Side-chain replacements in a minibinder against an HD domain-containing protein

The starting design was a 92-residue minibinder that lay against an HD domain-containing protein from Eubacteriales through its second helix, the end of its third helix and the loop that followed. All structures described here were computed, and the binding outcomes were predicted from them rather than measured.

Target sequence: MIAETILRMIEYFNGDGKRINHALKVYSFASTIGEAETLEAEELKNLKLASILHDIGILESEKKYNSSSGKYQELEGPPIAKDLLDGFGLSDASLDRILYLIGNHHSYGKIDGLDFQILVEADFLVNIYEDIMDRGAIESIRKKIFKTTTGLKIFNSMYG

Starting binder sequence: SIEEEFLGILGPLFEIFYNVFLREMRRAARARAAASGASTDISELSRAEKKRAARKALDYFYDKFAEPNLPGTEAEKRAFVDRFLEAYEREQ

This is the structural model for those sequences.
Amino acid sequence: MIAETILRMIEYFNGDGKRINHALKVYSFASTIGEAETLEAEELKNLKLASILHDIGILESEKKYNSSSGKYQELEGPPIAKDLLDGFGLSDASLDRILYLIGNHHSYGKIDGLDFQILVEADFLVNIYEDIMDRGAIESIRKKIFKTTTGLKIFNSMYG
Amino acid sequence: SIEEEFLGILGPLFEIFYNVFLREMRRAARARAAASGASTDISELSRAEKKRAARKALDYFYDKFAEPNLPGTEAEKRAFVDRFLEAYEREQ
């Protein structure tokens, strides 16, 4: 399931190495934080799938709106993710949660659980590096976004 | 305060926006210094350079946040940048 989802994500992005590598890094951090924070097995599986597919809406957003804006990514991501998750026999509850995480991952006021918080932290761990953030921006992101013990430990090791 | 003026648009995330703006200002100052040997002091940037930095920070915010009150049209984005710079300059 996880490996096949990664392969489908890679095929979907079709040569967009930047988006593929970003998704793999976010998946790795979300997996690590989710295990260390002792998420239940189903929650951890849902978080892993959501993290792999969280940016899947970017290409359609750019195509339809000439923009990768967070609101367009949130609009376009869930239908694409639903298609890419087809055939795994996911329960309705798990699928709904995965699509909710993808469809809201830029709406930080809507964080409603530890799984969602972990996805957001994992995404920022990658974004801080890839976007070449400086000290002031790094510290403000830590203060406003990071809450989990494990996420903060990784943050401090990478950017502290 | 400048934060209080922008709370309705940026919400609790204003501090992130402000620091991304400062990063873009520092990038502009370093590029200018590399090209001409000028100072890296961000206070010496022109208003046009500061406007570009503020717009880059706003565009970055658009990529990372789906806040409901973010300016949507080009006219709204330009007005936001002008208003933000007026507030920033007042506090310098």
């Amino acid at each position: 399931m996880i490996a096949e989802t990664i392969l489908r994500m890679i095929e979907y992005f079709n040569g967009d190495g930047k988006r593929i590598n970003h998704a793999l890094k976010v998946y790795s951090f979300a997996s690590t934080i989710g295990e260390a924070e002792t998420l239940e097995a189903e929650e951890l599986k849902n978080l892993k799938l959501a993290s792999i597919l969280h940016d899947i809406g970017i290409l359609e957003s750019e195509k339809k709106y000439n923009s990768s804006s967070g609101k367009y990514q949130e609009l376009e991501g869930p239908p694409i993710a639903k298609d890419l998750l087809d055939g795994f026999g996911l329960s309705d509850a798990s699928l709904d949660r995965i699509l909710y995480l993808i469809g809201n991952h830029h709406s930080y006021g809507k964080i409603d659980g530890l799984d969602f918080q972990i996805l957001v932290e994992a995404d920022f761990l990658v974004n801080i590096y890839e976007d070449i953030m400086d000290r002031g921006a790094i510290e403000s992101i830590r203060k406003k976004i990071f809450k989990t013990t494990t996420g903060l430990k990784i943050f401090n090791s990478m950017y502290g | 305060s400048i934060e209080e003026e922008f709370l309705g648009i940026l919400g609790p995330l204003f501090e992130i926006f402000y620091n991304v703006f400062l990063r873009e200002m520092r990038r502009a100052a370093r590029a200018r210094a590399a090209a001409s040997g000028a100072s890296t002091d961000i206070s010496e940037l022109s208003r046009a350079e500061k406007k570009r930095a503020a717009r880059k920070a706003l565009d970055y915010f658009y990529d990372k946040f789906a806040e409901p009150n973010l300016p949507g049209t080009e006219a709204e984005k330009r007005a936001f940048v002008d208003r933000f710079l007026e507030a920033y300059e007042r506090e310098q």

The binder's second helix ran along the target from Asp131 to Ile145, with salt bridges from binder Glu15 to target Lys143 and from binder Arg26 to target Asp134. Binder Tyr60 met target Asp131 and Met133, while binder residues 62 to 66 reached the target around Ser68 to Lys71, His106, Tyr108 and Phe124. Each candidate was compared with the incumbent, the best design up to that point.

The first candidate, I16M, altered a second-helix isoleucine nestled among target Ser140, Ile141, Lys144 and Ile145. It underperformed the starting design in silico by a wide margin. No reliable binding pose emerged, suggesting that a longer, flexible chain could not substitute for compact, branched isoleucine.

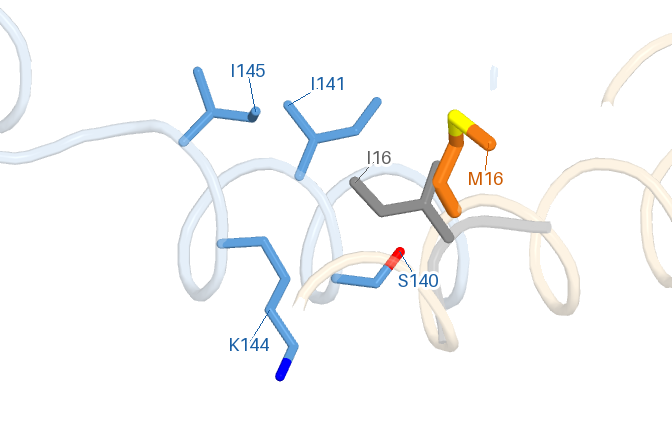
I16M laid onto the earlier pose, with the old side chain in gray, the new one in orange and target Ser140, Ile141, Lys144 and Ile145 in blue. Only one of the repeated predictions is pictured each time, with dashes for its possible hydrogen bonds; the description keeps to bonds found in a majority of the models.

L13Y changed a binder loop leucine that only grazed target Tyr108 and Ile145. The modelled interface improved greatly, and this candidate became the incumbent. Tyr13 packed against both residues, probably because its ring filled space that leucine had left open. The gain came despite the loss of the salt bridge from binder Lys64 to target Asp131.

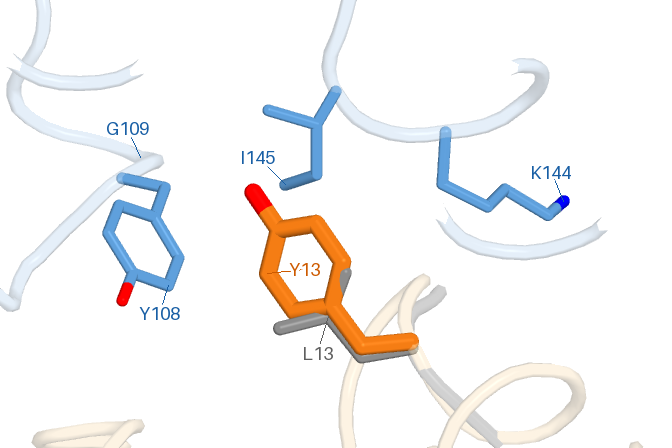
L13Y with target Tyr108, Gly109, Lys144 and Ile145.

I16R returned to the isoleucine lying against target Ser140, Ile141, Lys144 and Ile145. This replacement was predicted to diminish binding severely. The binder could not be placed with confidence, and a long, positive side chain plausibly suited neither the shape of the site nor the neighboring target lysine.

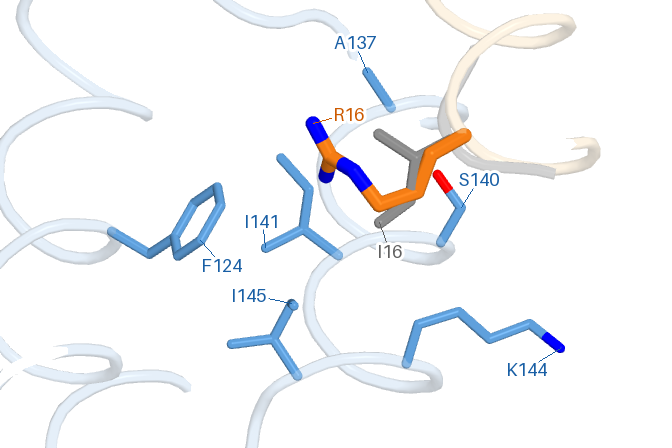
I16R laid onto the earlier pose, among target Phe124, Ala137, Ser140, Ile141, Lys144 and Ile145.

In V20W, tryptophan replaced a second-helix valine resting on target Met133. The modelled interface deteriorated. Trp20 still touched only Met133, and although binder Asn19 gained a hydrogen bond to target Ser140, binder Arg23 lost its packing against Met133 and binder Arg27 its bond to the target Ile132 backbone. The bulky ring may have displaced its neighbors.

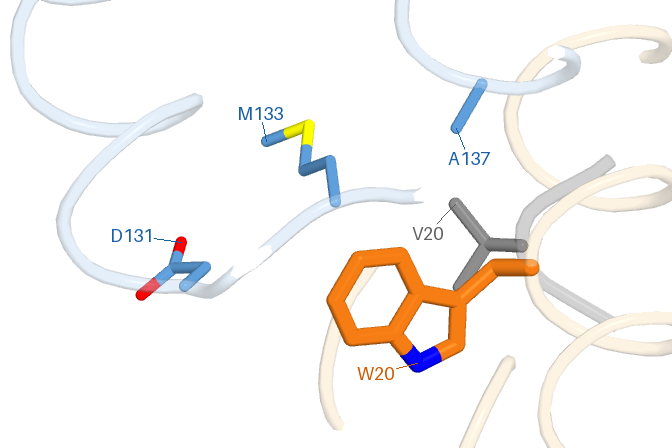
V20W with target Asp131, Met133 and Ala137.

E15H exchanged the second-helix glutamate that touched target Ser140 and paired with target Lys143. The candidate heavily underperformed in silico and yielded no dependable pose. Histidine is shorter and mostly neutral, so loss of the charge pair was a likely cause.

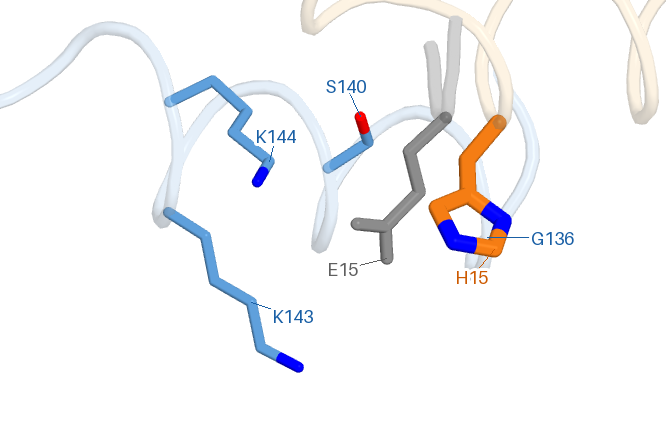
E15H with target Gly136, Ser140, Lys143 and Lys144.

F65Q lay in the loop after the binder's third helix, where phenylalanine sat against target Tyr108 and Phe124. The modelled interface deteriorated sharply, leaving the binder's placement uncertain. A polar amide presumably could not reproduce the packing of a nonpolar ring against these aromatic residues.

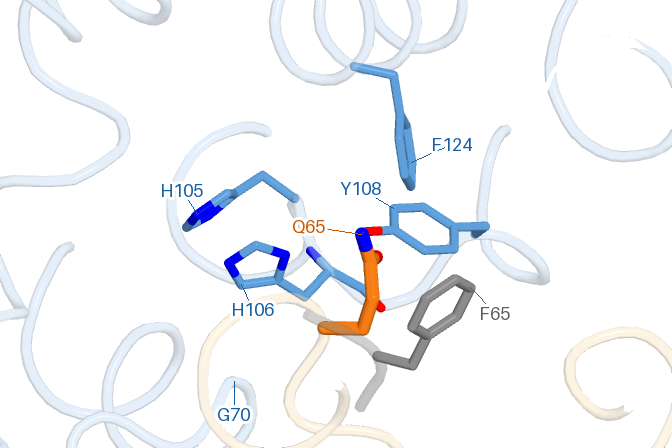
F65Q laid onto the earlier pose, near target His106, Tyr108 and Phe124.

In the same loop, A66Y replaced an alanine that touched target Lys71 and His106 and shared a backbone hydrogen bond with the latter. It was predicted to diminish binding. Tyr66 kept these contacts and reached target Glu74, but the backbone bond between binder Asp63 and target Gly70 disappeared. Accommodating tyrosine may have shifted the nearby main chain.

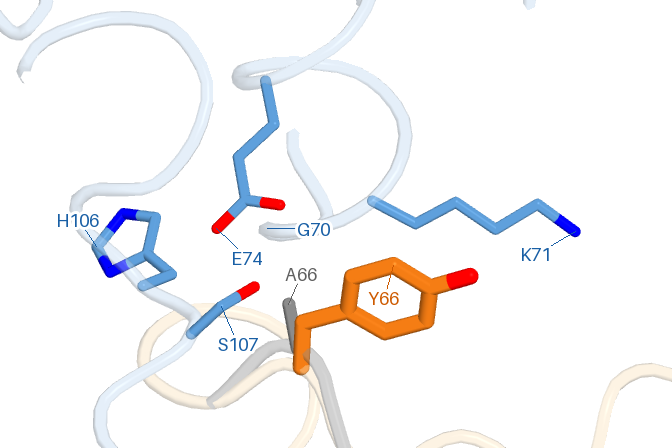
A66Y with target Gly70, Lys71, Glu74, His106 and Ser107.

R23M altered a second-helix arginine that lay across target Met133 and Asp134 and hydrogen-bonded to the target Asp131 backbone. The candidate outperformed the incumbent in silico, and R23M was carried forward with L13Y. Met23 retained the packing without the hydrogen bond, suggesting that a nonpolar chain was a better match for the target methionine. Elsewhere, binder Glu15 gained contact with target Lys144 and binder Asn19 with target Ser140, while binder Val20 disengaged from target Met133 and binder Tyr60 from target Asp131.

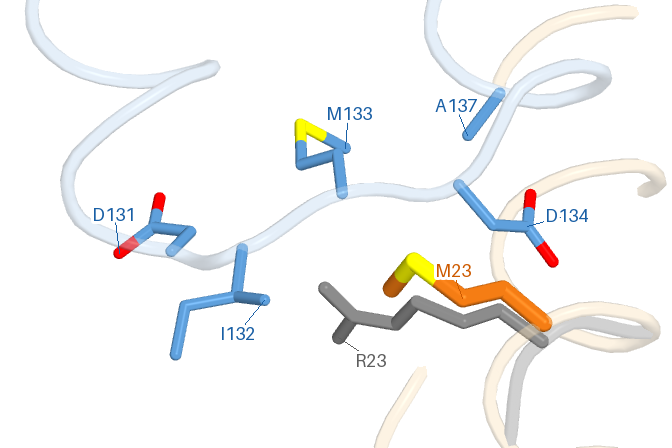
R23M with target Asp131, Ile132, Met133, Asp134 and Ala137.

K64R changed a third-helix lysine that hydrogen-bonded to target Asn127 and, through its backbone, to target His106 and Tyr108. Predicted binding was essentially unchanged, and lysine stayed. Arg64 kept the backbone bonds and formed a salt bridge with target Asp131, but merely rested against Asn127, so the gain and loss may have cancelled.

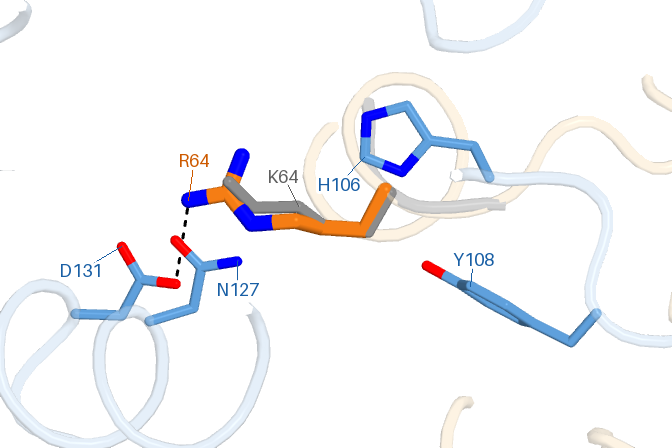
K64R with target His106, Tyr108, Asn127 and Asp131.

Y62S replaced a third-helix tyrosine that leaned on target Ser69 and made a main-chain hydrogen bond with target Gly70. The replacement was predicted to boost binding and joined the incumbent. Ser62 preserved the Gly70 bond and bonded through its backbone to Ser69, while binder Tyr60 recovered its packing and hydrogen bond with target Asp131. A smaller side chain perhaps let this segment settle more closely onto the target.

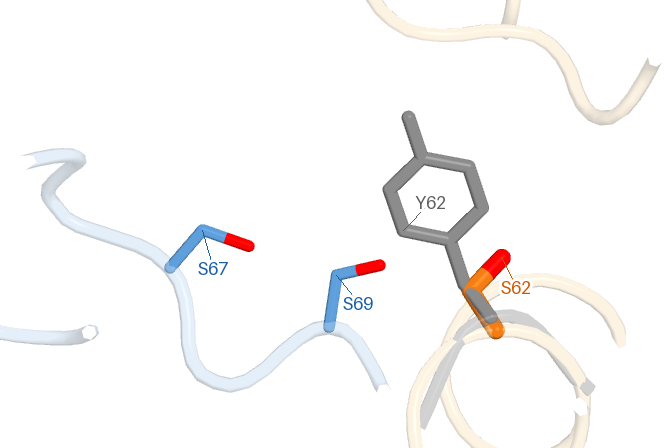
Y62S with target Ser67 and Ser69.

S62A then removed the hydroxyl from that serine, whose backbone bonded to target Ser69 and Gly70. The candidate ran level with the incumbent in silico, and serine was retained. Ala62 kept only the Gly70 bond, which suggested that small size mattered more here than the hydroxyl or the Ser69 bond.

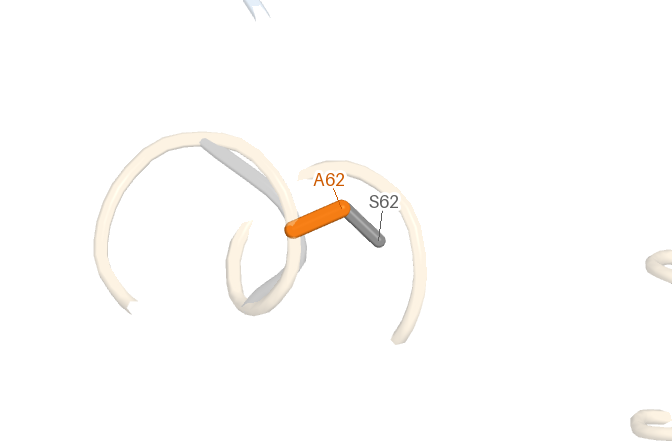
S62A, with no target residue close enough to be drawn.

N19L exchanged a second-helix asparagine in contact with target Gly136, Ala137 and Ser140. The modelled interface deteriorated. Leu19 touched Gly136 and Ala137 but not Ser140. Binder Glu15 lost its packing with target Lys143 and binder Ile16 with target Ile145, although binder Asp63 gained packing with target Ser68. Nonpolar leucine may have fitted poorly beside Ser140 and unsettled the preceding helical turn.

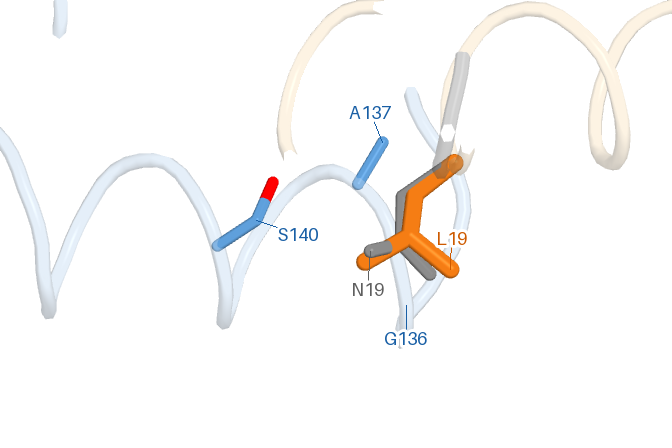
N19L with target Gly136, Ala137 and Ser140.

A66H revisited the loop alanine, which in this incumbent touched target His106 and bonded to its backbone. Predicted binding hardly moved, and alanine remained. His66 added packing with target Lys71 and Glu74 and hydrogen bonds to target Glu74 and Ser107. Binder Tyr13 also reached target Lys144, while binder Glu15 lost packing with target Lys143. The polar bonds may have offset the cost of fitting a ring here, as tyrosine's contacts had not.

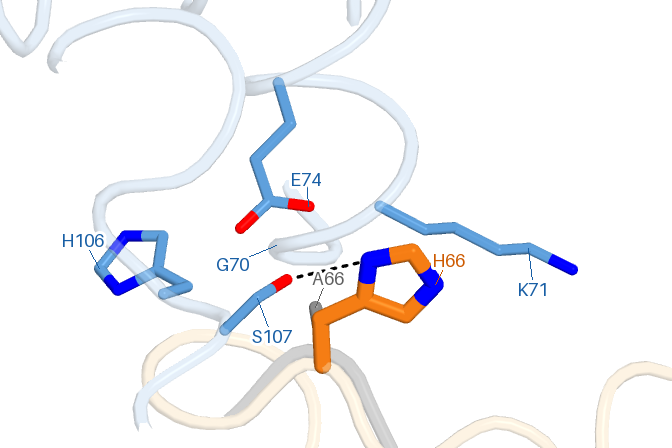
A66H with target Gly70, Lys71, Glu74, His106 and Ser107.

N19D put aspartate in place of the asparagine facing target Gly136, Ala137 and Ser140. It roughly matched the incumbent in silico and was not adopted. Asp19 held these contacts and hydrogen-bonded to Ser140; binder Asp63 gained packing with target Ser68, and binder Glu15 lost it with target Lys143. Together with N19L, this pointed to a preference for a short polar side chain.

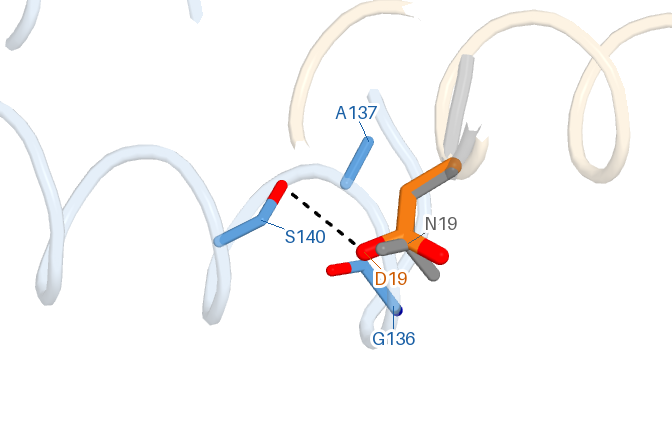
N19D with target Gly136, Ala137 and Ser140.

I16Q introduced an amide where isoleucine met target Ser140, Ile141, Lys144 and Ile145. It was predicted to diminish binding greatly, and no convincing pose was obtained. Since nonpolar methionine had also fared very poorly, like arginine and glutamine, the site appeared to depend on isoleucine's shape and not just its hydrophobicity.

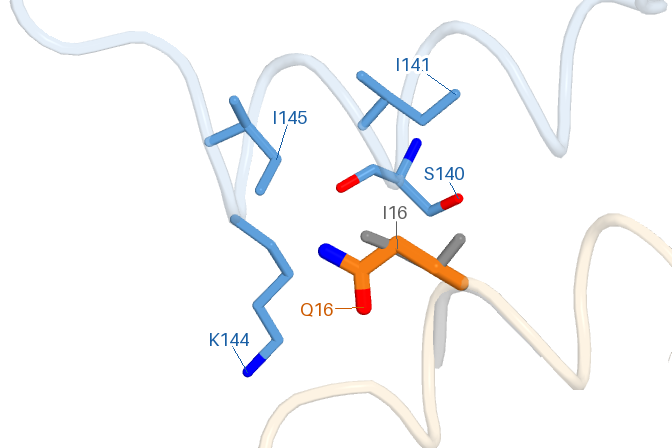
I16Q laid onto the earlier pose, with target Ser140, Ile141, Lys144 and Ile145.

E4S changed a glutamate in the binder's first helix that had no persistent contact with the target. The modelled interface was about as good as before, and glutamate was kept. Ser4 likewise made no lasting contact, which probably explained the indifference.

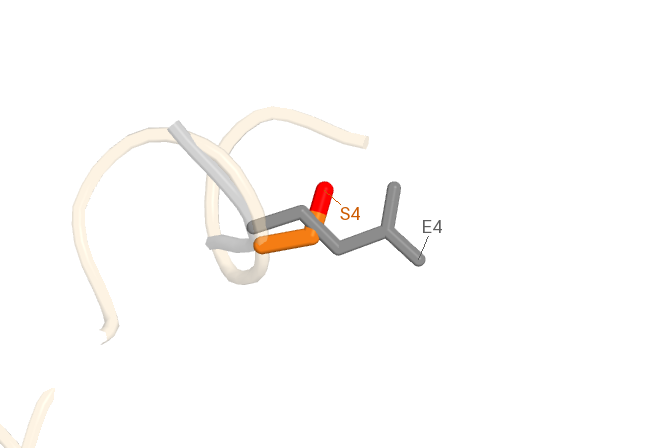
E4S, with no target residue near enough to be drawn.

The best design overall was L13Y/R23M/Y62S, which far outperformed the starting design in silico and had a confidently predicted interface.

Final binder sequence: SIEEEFLGILGPYFEIFYNVFLMEMRRAARARAAASGASTDISELSRAEKKRAARKALDYFSDKFAEPNLPGTEAEKRAFVDRFLEAYEREQ

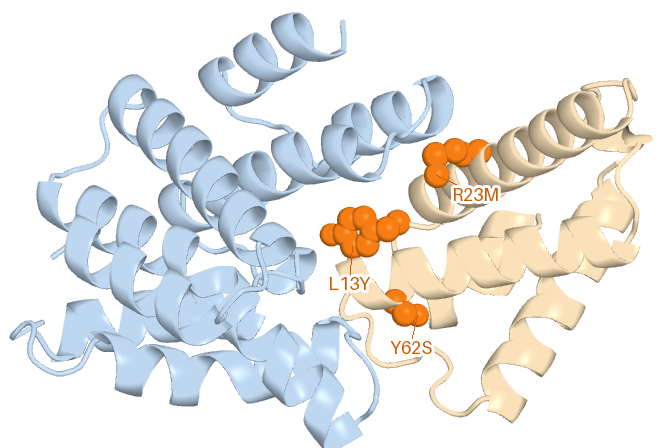
The whole final complex, with the target in pale blue, the binder in pale orange and the side chains that differ from the start as orange spheres.

Taken together, the predictions favored a binder anchored by branched Ile16 against target Ile141 and Ile145, aromatic Phe65 against target Tyr108 and Phe124, and acidic Glu15 beside target Lys143. They rewarded a tyrosine ring at binder position 13 spanning target Tyr108 and Ile145, methionine at position 23 over target Met133, and a small residue at position 62. Binder position 19 was best kept short and polar, position 64 accepted lysine or arginine, and position 66 alanine or histidine. Binder Arg26, Arg27 and Tyr60 supplied polar contacts to the target's Asp131 to Asp134 stretch but were never varied. The predictions argued against long, flexible chains at binder position 16, removal of the charge at 15 or the ring at 65, leucine at 19, tryptophan at 20 and tyrosine at 66.